The target is an FeS cluster biogenesis domain-containing protein from Bacillales.

Target sequence: MNITFTETAIDRITPLLAGDDAVLNLVFDTEDCGCSVNGVPTLWIVSKANEEKLVAETNRFTLTYKAKDEIFFEENMTIDFHEKNKSYILKSNNQIYNASMSLINKR

Starting nanobody, numbered sequentially rather than by an antibody scheme: EVQLVESGGGLVQPGGSLTLSCAASGFTFRDYVMAWYRQAPGKKRELVAFILGDGYTYYMDSVKGRFTISRDNAKNSVYLQMNSLRAEDTAVYYCAAHKFSGLKASWGQGTLVTVSS

Co-folded model of the target and the binder:
Amino acid sequence: MNITFTETAIDRITPLLAGDDAVLNLVFDTEDCGCSVNGVPTLWIVSKANEEKLVAETNRFTLTYKAKDEIFFEENMTIDFHEKNKSYILKSNNQIYNASMSLINKR
Amino acid sequence: EVQLVESGGGLVQPGGSLTLSCAASGFTFRDYVMAWYRQAPGKKRELVAFILGDGYTYYMDSVKGRFTISRDNAKNSVYLQMNSLRAEDTAVYYCAAHKFSGLKASWGQGTLVTVSS
């Protein structure tokens, strides 16, 4: 999995990870029901990568994800920040995954 | 019921221009991400451009500077202005509507664009 952060996303996220113990976690949040119909991609700040997670290739931050979630995503994706909406956009060259993605502090 | 109807496809020479239109109904248009996708014969569907309700736009690299997406929220319509067309732009173009969150989209039936001398 390769994730490219845009410059606007980098500028927004960098100060949120100050303190060096935090990494990003890309989750496929199914809202307690596990239903594929309502699953949404979400970005979490977590204290440290756990051994049971995979690490994506990125142009900046350490980003982790669960192996079981890999089937919901693509090999190459981009994370951008939407300044007006104050949220993130996860997309690929092939589809929009979430045009209003939250970054949630889970530390 | 969500309905998306594309129009404006056709045969055009390289370097030419074409405007695609998509008329939408059955949902609150301004709350949706409107997108154009394309699929060439034997290839996977690819995202060409999208536009949010507030005017934020994205373009794939190969069309940036040549294509312009726009929307008219009063007419529930989205447009793709295609300039400087190339042979590799030949595809069936699909209009799509996405909620801001989630992977589910509604799709039009497509309109064919052929770029050939």

All structures and binding outcomes here are computed predictions, not experimental measurements.

## Mutant 1

What does p.His98Val do in the binder's CDR3?

It ranks worse than the parent, the best design so far. His98 rests against target Ile96, whereas the valine mutant cannot be placed reliably on the target. Valine might seem a natural partner for isoleucine, but it may lack the reach or polarity needed here.

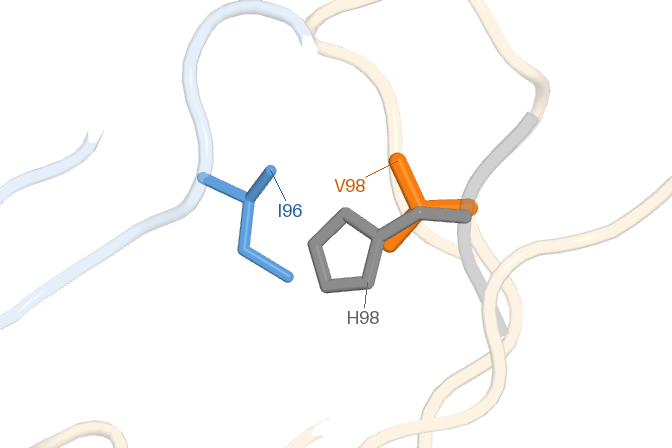
The p.His98Val change beside Ile96, with the old side chain gray, the new one orange and the target blue. In every panel, a dashed line is a polar contact in that particular model; the text follows the consensus of the predictions, so the two can differ.

## Mutant 2

How does p.Phe50Leu + p.Tyr58Phe fare in CDR2?

The pair scores below the parent. Phe50 lies against target Lys91 and Ile96, and Tyr58 also meets Lys91. The mutant has no dependable binding geometry, so the cost could lie in the lost ring at 50, the lost hydroxyl at 58, or both.

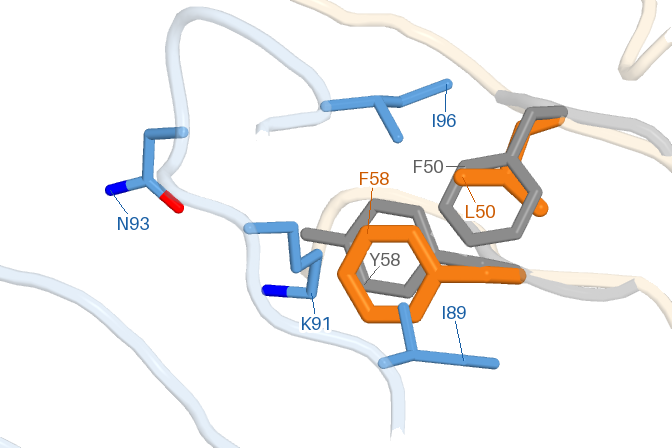
The p.Phe50Leu + p.Tyr58Phe mutant overlaid on the parent's pose, near target Ile89, Lys91, Asn93 and Ile96.

## Mutant 3

What follows from p.Val33Tyr + p.Tyr56Arg?

It is predicted to be harmful. Val33 in CDR1 only grazes target Ile96 and Ala99, while Tyr56 in CDR2 hydrogen-bonds to target Asp80 and lies against His82 and Ile89. Arginine could in principle pair with Asp80, but no convincing complex emerges. Losing the tyrosine's fit or crowding position 33 may be responsible.

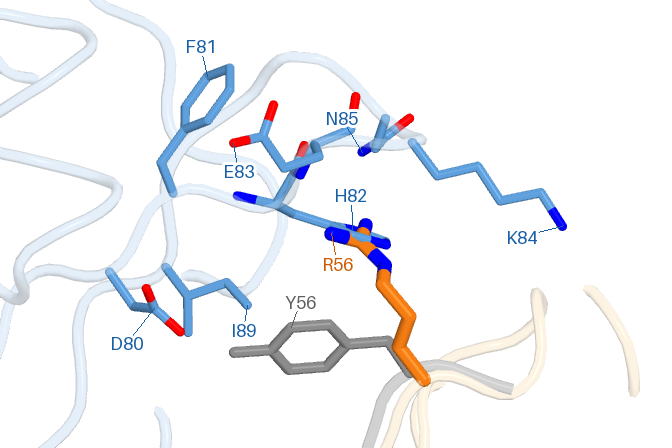
The p.Tyr56Arg change overlaid on the parent's pose, near target Asp80, His82 and Ile89.

## Mutant 4

Does p.Ser101Val matter in CDR3?

Yes, this mutant is expected to be a weaker binder. Ser101 only brushes target Val40 and Asn98, yet valine leaves the nanobody's placement uncertain. Such faint contacts do not explain the result.

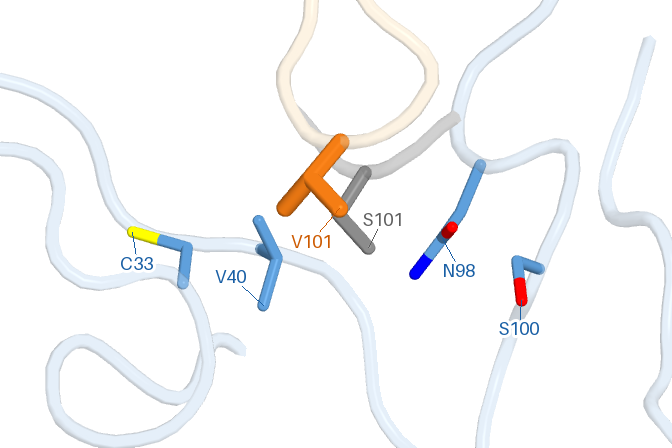
The p.Ser101Val change near target Cys33, Val40, Asn98 and Ser100.

## Mutant 5

Where does p.Phe50Met + p.Tyr56Trp rank?

It ranks worse, so the starting design remains the parent. The original CDR2 rings cover target Lys91, Ile96, His82 and Ile89, while their replacements' contacts are uncertain. Methionine gives up a flat ring and tryptophan lacks tyrosine's hydroxyl for bonding to target Asp80; either could matter.

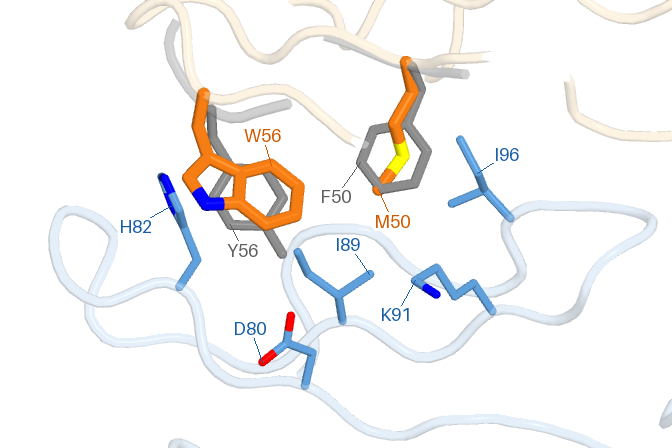
The p.Phe50Met + p.Tyr56Trp changes near target Asp80, His82, Ile89, Lys91 and Ile96.

## Mutant 6

What is the effect of p.His98Gln?

It scores above the parent and is carried forward. Like histidine, Gln98 rests against target Ile96, but it adds a hydrogen bond to that residue's backbone. Its flexible, neutral amide probably suits this polar main chain. The gain comes despite binder framework residue Leu47 losing its packing with target Gln95 and Ile96.

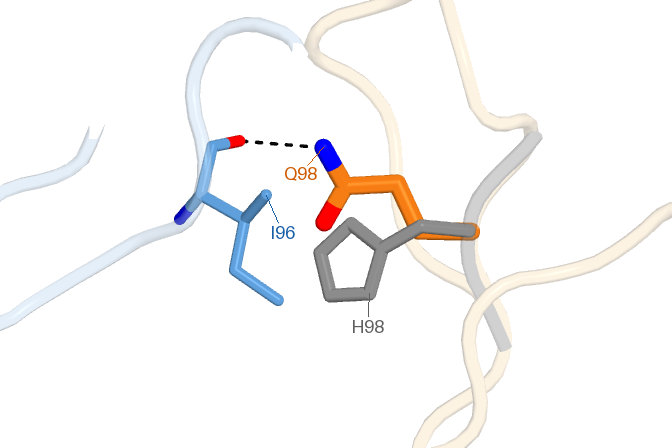
The p.His98Gln change beside target Ile96.

## Mutant 7

How does CDR3 respond to p.Gln98Phe + p.Leu103Asp?

The mutant ranks far worse. In the parent, Gln98 bonds to the target's Ile96 backbone and Leu103 nestles against target Phe28 and Tyr97; the mutant yields no trustworthy arrangement. Phenylalanine's side chain cannot make that bond, and aspartate would bring charge to an aromatic patch, so both are plausible causes.

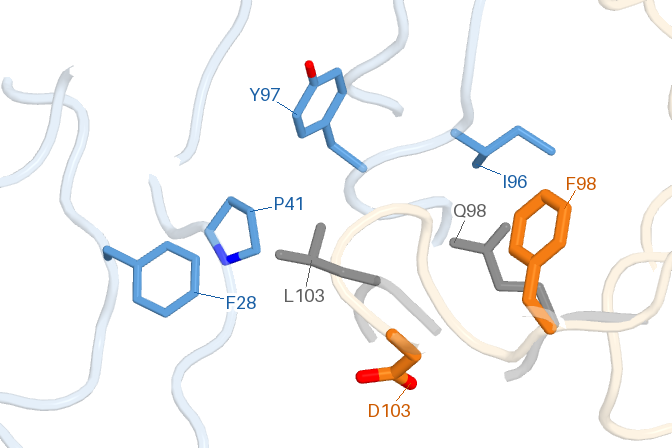
The p.Gln98Phe + p.Leu103Asp mutant overlaid on the parent's pose, near target Phe28, Pro41, Ile96 and Tyr97.

## Mutant 8

What happens with p.Leu103Met?

This change is predicted to be helpful and joins the parent. Met103 keeps leucine's contacts with target Phe28 and Tyr97 and also reaches Pro41. A longer, unbranched side chain appears to follow this hydrophobic surface more closely.

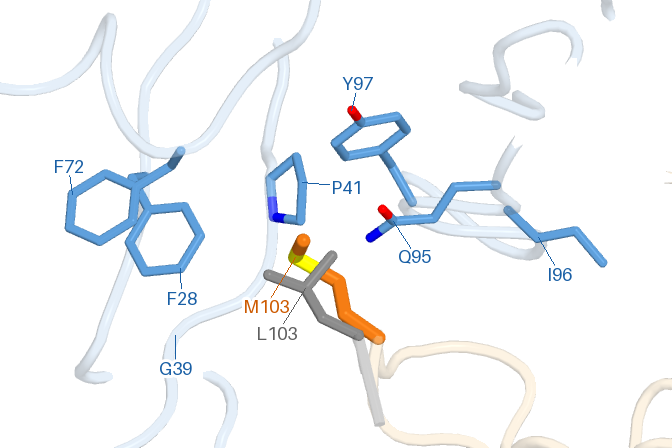
The p.Leu103Met change among target residues including Phe28, Pro41 and Tyr97.

## Mutant 9

How does p.Phe100Tyr + p.Ser101Arg compare with the parent?

It ranks better, and both CDR3 changes are kept. Phe100 makes main-chain hydrogen bonds with target Ala99 and Ser100; Tyr100 retains the Ala99 bond and lies against both residues. Where Ser101 only skims the surface, Arg101 hydrogen-bonds to target Ser102 and the backbone of target Ser100. Arginine's reach may help, but the contributions cannot be separated.

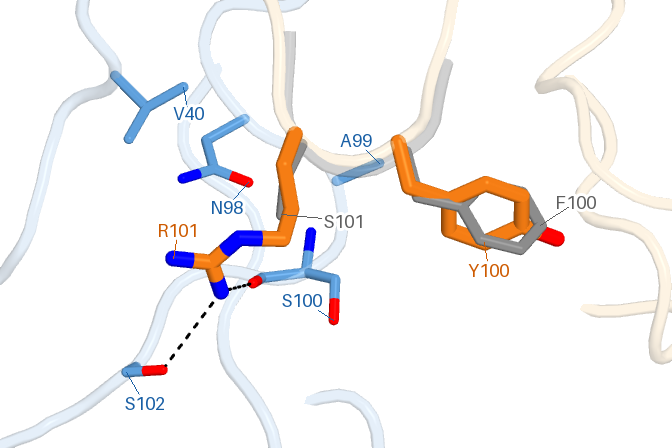
The p.Phe100Tyr + p.Ser101Arg changes near target Ala99, Ser100 and Ser102.

## Mutant 10

What comes of p.Tyr58Asp + p.Lys104Ser?

The pair is predicted to be harmless, ranking about level with the parent, and is not kept. Asp58 replaces tyrosine's packing against target Lys91 with a salt bridge. Neither residue at CDR3 position 104 holds a steady target contact, and binder Met103 loses target Pro41. Gains and losses may cancel.

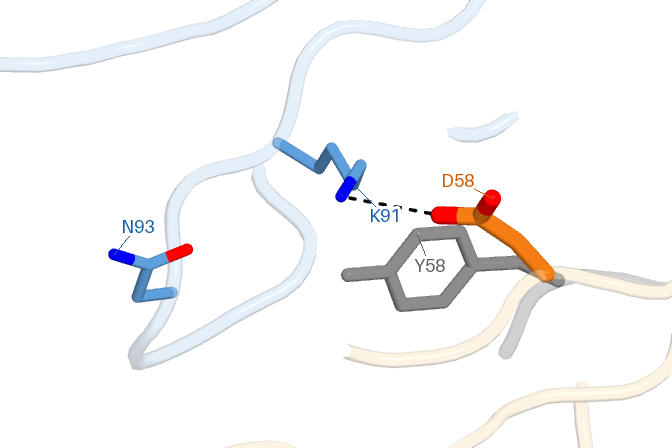
The p.Tyr58Asp change near target Lys91 and Asn93.

## Mutant 11

How does p.Gln98Ile fare?

It scores far below the parent, with no reliable bound structure. Isoleucine's side chain cannot reproduce glutamine's hydrogen bond to the target's Ile96 backbone. Together with the valine result, this suggests that branched hydrocarbon is a poor substitute for a polar group here.

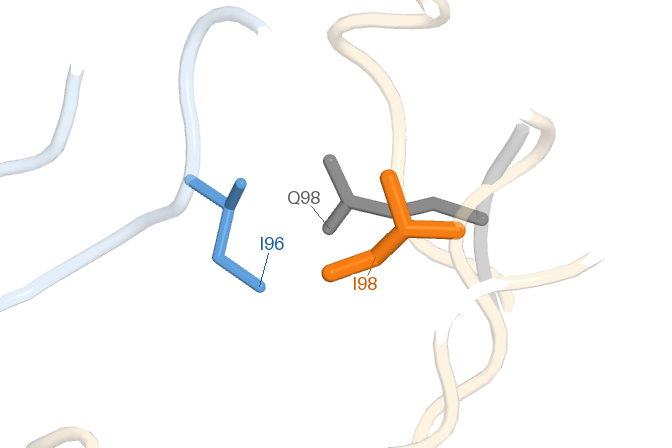
The p.Gln98Ile mutant overlaid on the parent's pose, beside target Ile96.

## Mutant 12

What does p.Gln98Leu + p.Met103Ala do?

A much weaker binder is expected, and its position on the target is unresolved. Leucine removes the amide that bonds to target Ile96, while alanine is probably too short to span target Phe28, Pro41 and Tyr97 as methionine does. Either loss could contribute.

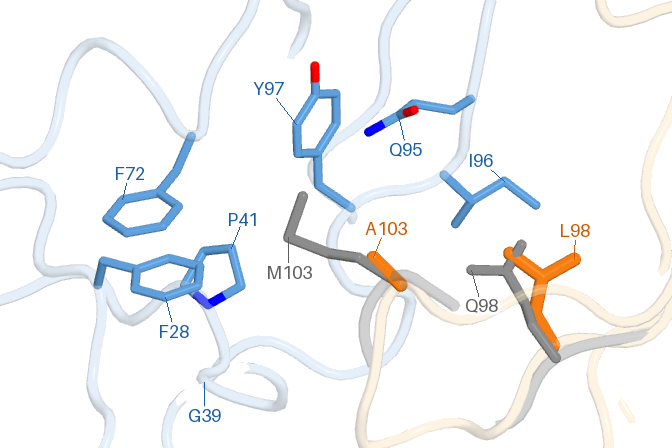
The p.Gln98Leu + p.Met103Ala mutant overlaid on the parent's pose, near target Phe28, Pro41, Ile96 and Tyr97.

## Mutant 13

Does p.Leu52Phe matter in CDR2?

It scores about the same as the parent, which stays in place. Leu52 lightly touches target His82, Ile89 and Ala99, and the larger ring presses against them all. However, binder Tyr100 loses its packing with target Ser100, possibly offsetting the added contact.

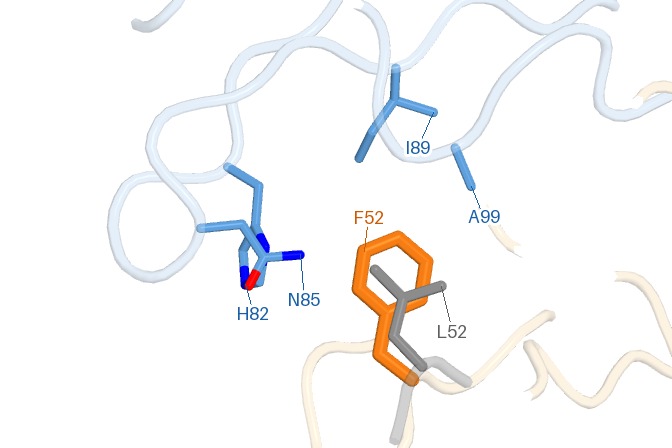
The p.Leu52Phe change near target His82, Asn85, Ile89 and Ala99.

## Mutant 14

Where does p.Gln98Asp + p.Arg101Ser rank?

It ranks far worse and gives no credible complex. Aspartate is shorter than glutamine, negatively charged and unable to donate a side-chain hydrogen bond, which may make it a poor partner for the target's Ile96 backbone. Restoring serine also removes the arginine that bonds to target Ser100 and Ser102, so the cause is not isolated.

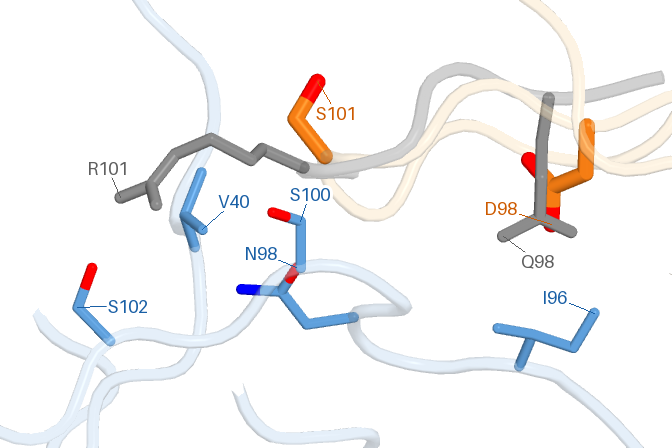
The p.Gln98Asp + p.Arg101Ser changes near target Ile96, Ser100 and Ser102.

## Mutant 15

What is the effect of p.Tyr58Asp + p.Gly102Ser?

This mutant scores above the parent and replaces it. Asp58 again trades packing for a salt bridge with target Lys91. In CDR3, Ser102 merely grazes target Val40, Ile96 and Tyr97, as glycine does. Binder Phe50 gains contact with target Ile89, while binder Gln98 loses its packing against Ile96.

Since Asp58 brings no net gain alongside Ser104, the accompanying change seems to matter. Serine at 102 might restrain the loop, but its contacts offer no explanation.

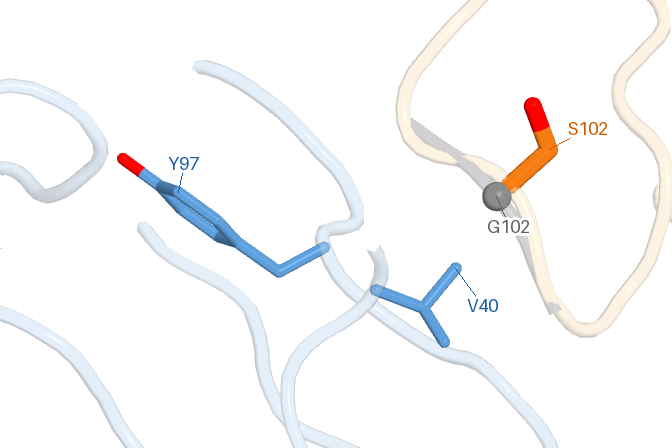
The p.Gly102Ser change near target Val40 and Tyr97.

## Mutant 16

How does CDR2 respond to p.Phe50Met + p.Asp54Asn?

The pair is predicted to be harmful. Met50 meets target Ile89 and Ile96, just as phenylalanine does. Asn54 gives up aspartate's hydrogen bond to target His82, instead touching Lys84 and bonding to Asn85. The ring may fit more snugly, or the His82 bond may be worth more than its replacements.

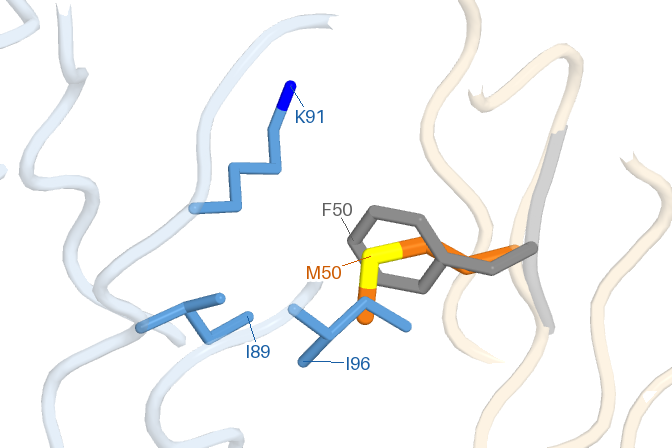
The p.Phe50Met change near target Ile89, Lys91 and Ile96.

## Mutant 17

What follows from p.Arg101Tyr + p.Met103Val?

It scores below the parent and is dropped. In this parent, Arg101 only brushes target Val40, Asn98 and Ser100, whereas Tyr101 settles against Ser100. Val103 keeps target Tyr97 but loses Phe28 and Pro41. Its shorter reach is a plausible cause, though neither change is tested alone.

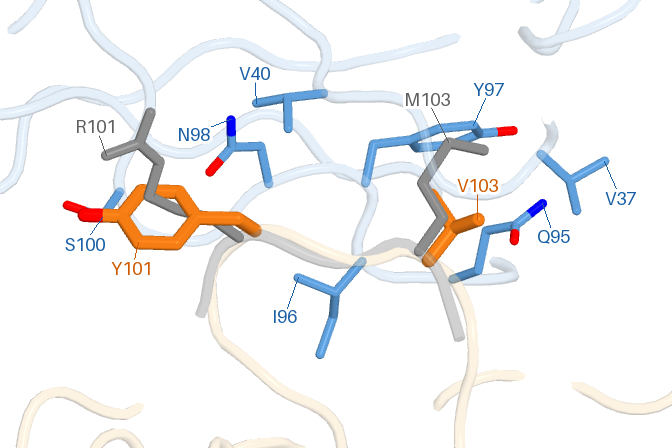
The p.Arg101Tyr + p.Met103Val changes near target Val40, Tyr97, Asn98 and Ser100.

## The resulting design

Mutant 15 is the best overall and ranks far better than the start, with a confidently predicted interface. It carries p.Tyr58Asp + p.His98Gln + p.Phe100Tyr + p.Ser101Arg + p.Gly102Ser + p.Leu103Met.

Final sequence: EVQLVESGGGLVQPGGSLTLSCAASGFTFRDYVMAWYRQAPGKKRELVAFILGDGYTDYMDSVKGRFTISRDNAKNSVYLQMNSLRAEDTAVYYCAAQKYRSMKASWGQGTLVTVSS

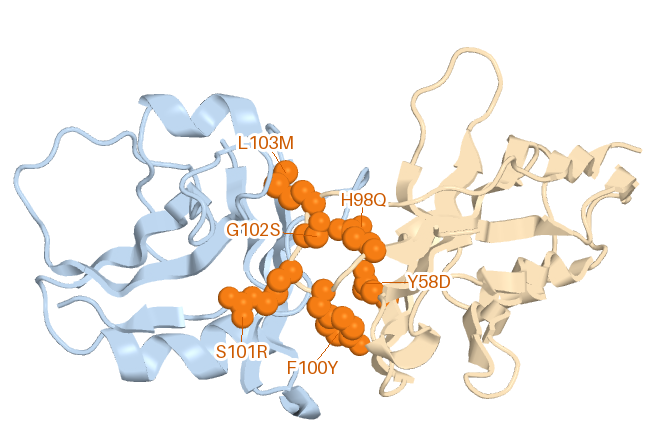
The whole final complex, with the target pale blue, the binder pale orange and side chains that differ from the start as orange spheres.

## What this target wants

In CDR3, the predictions favor a neutral, hydrogen-bonding glutamine at 98 for the target's Ile96 backbone, and a long, hydrophobic methionine at 103 across target Phe28, Pro41 and Tyr97. Single changes support both. Binder Tyr100 provides a main-chain bond to target Ala99, but it is favored only as a pair with Arg101, as Asp58 is with Ser102.

In CDR2, the predictions favor keeping aromatic Phe50 against target Ile89 and Ile96, Tyr56 against target Asp80, His82 and Ile89, and Asp54 bonded to target His82. Position 58 can meet target Lys91 with a ring or a negative charge, and 52 accepts leucine or phenylalanine. Framework Leu47 adds a main-chain bond to target Asn93, and binder Lys104 bonds to target Asn38 in the final model.

The clearest things to avoid are valine or isoleucine at 98 and valine at 101. Paired changes also argue, less directly, against leucine, phenylalanine or aspartate at 98, short or charged side chains at 103, and replacing Phe50, Asp54 or Tyr56.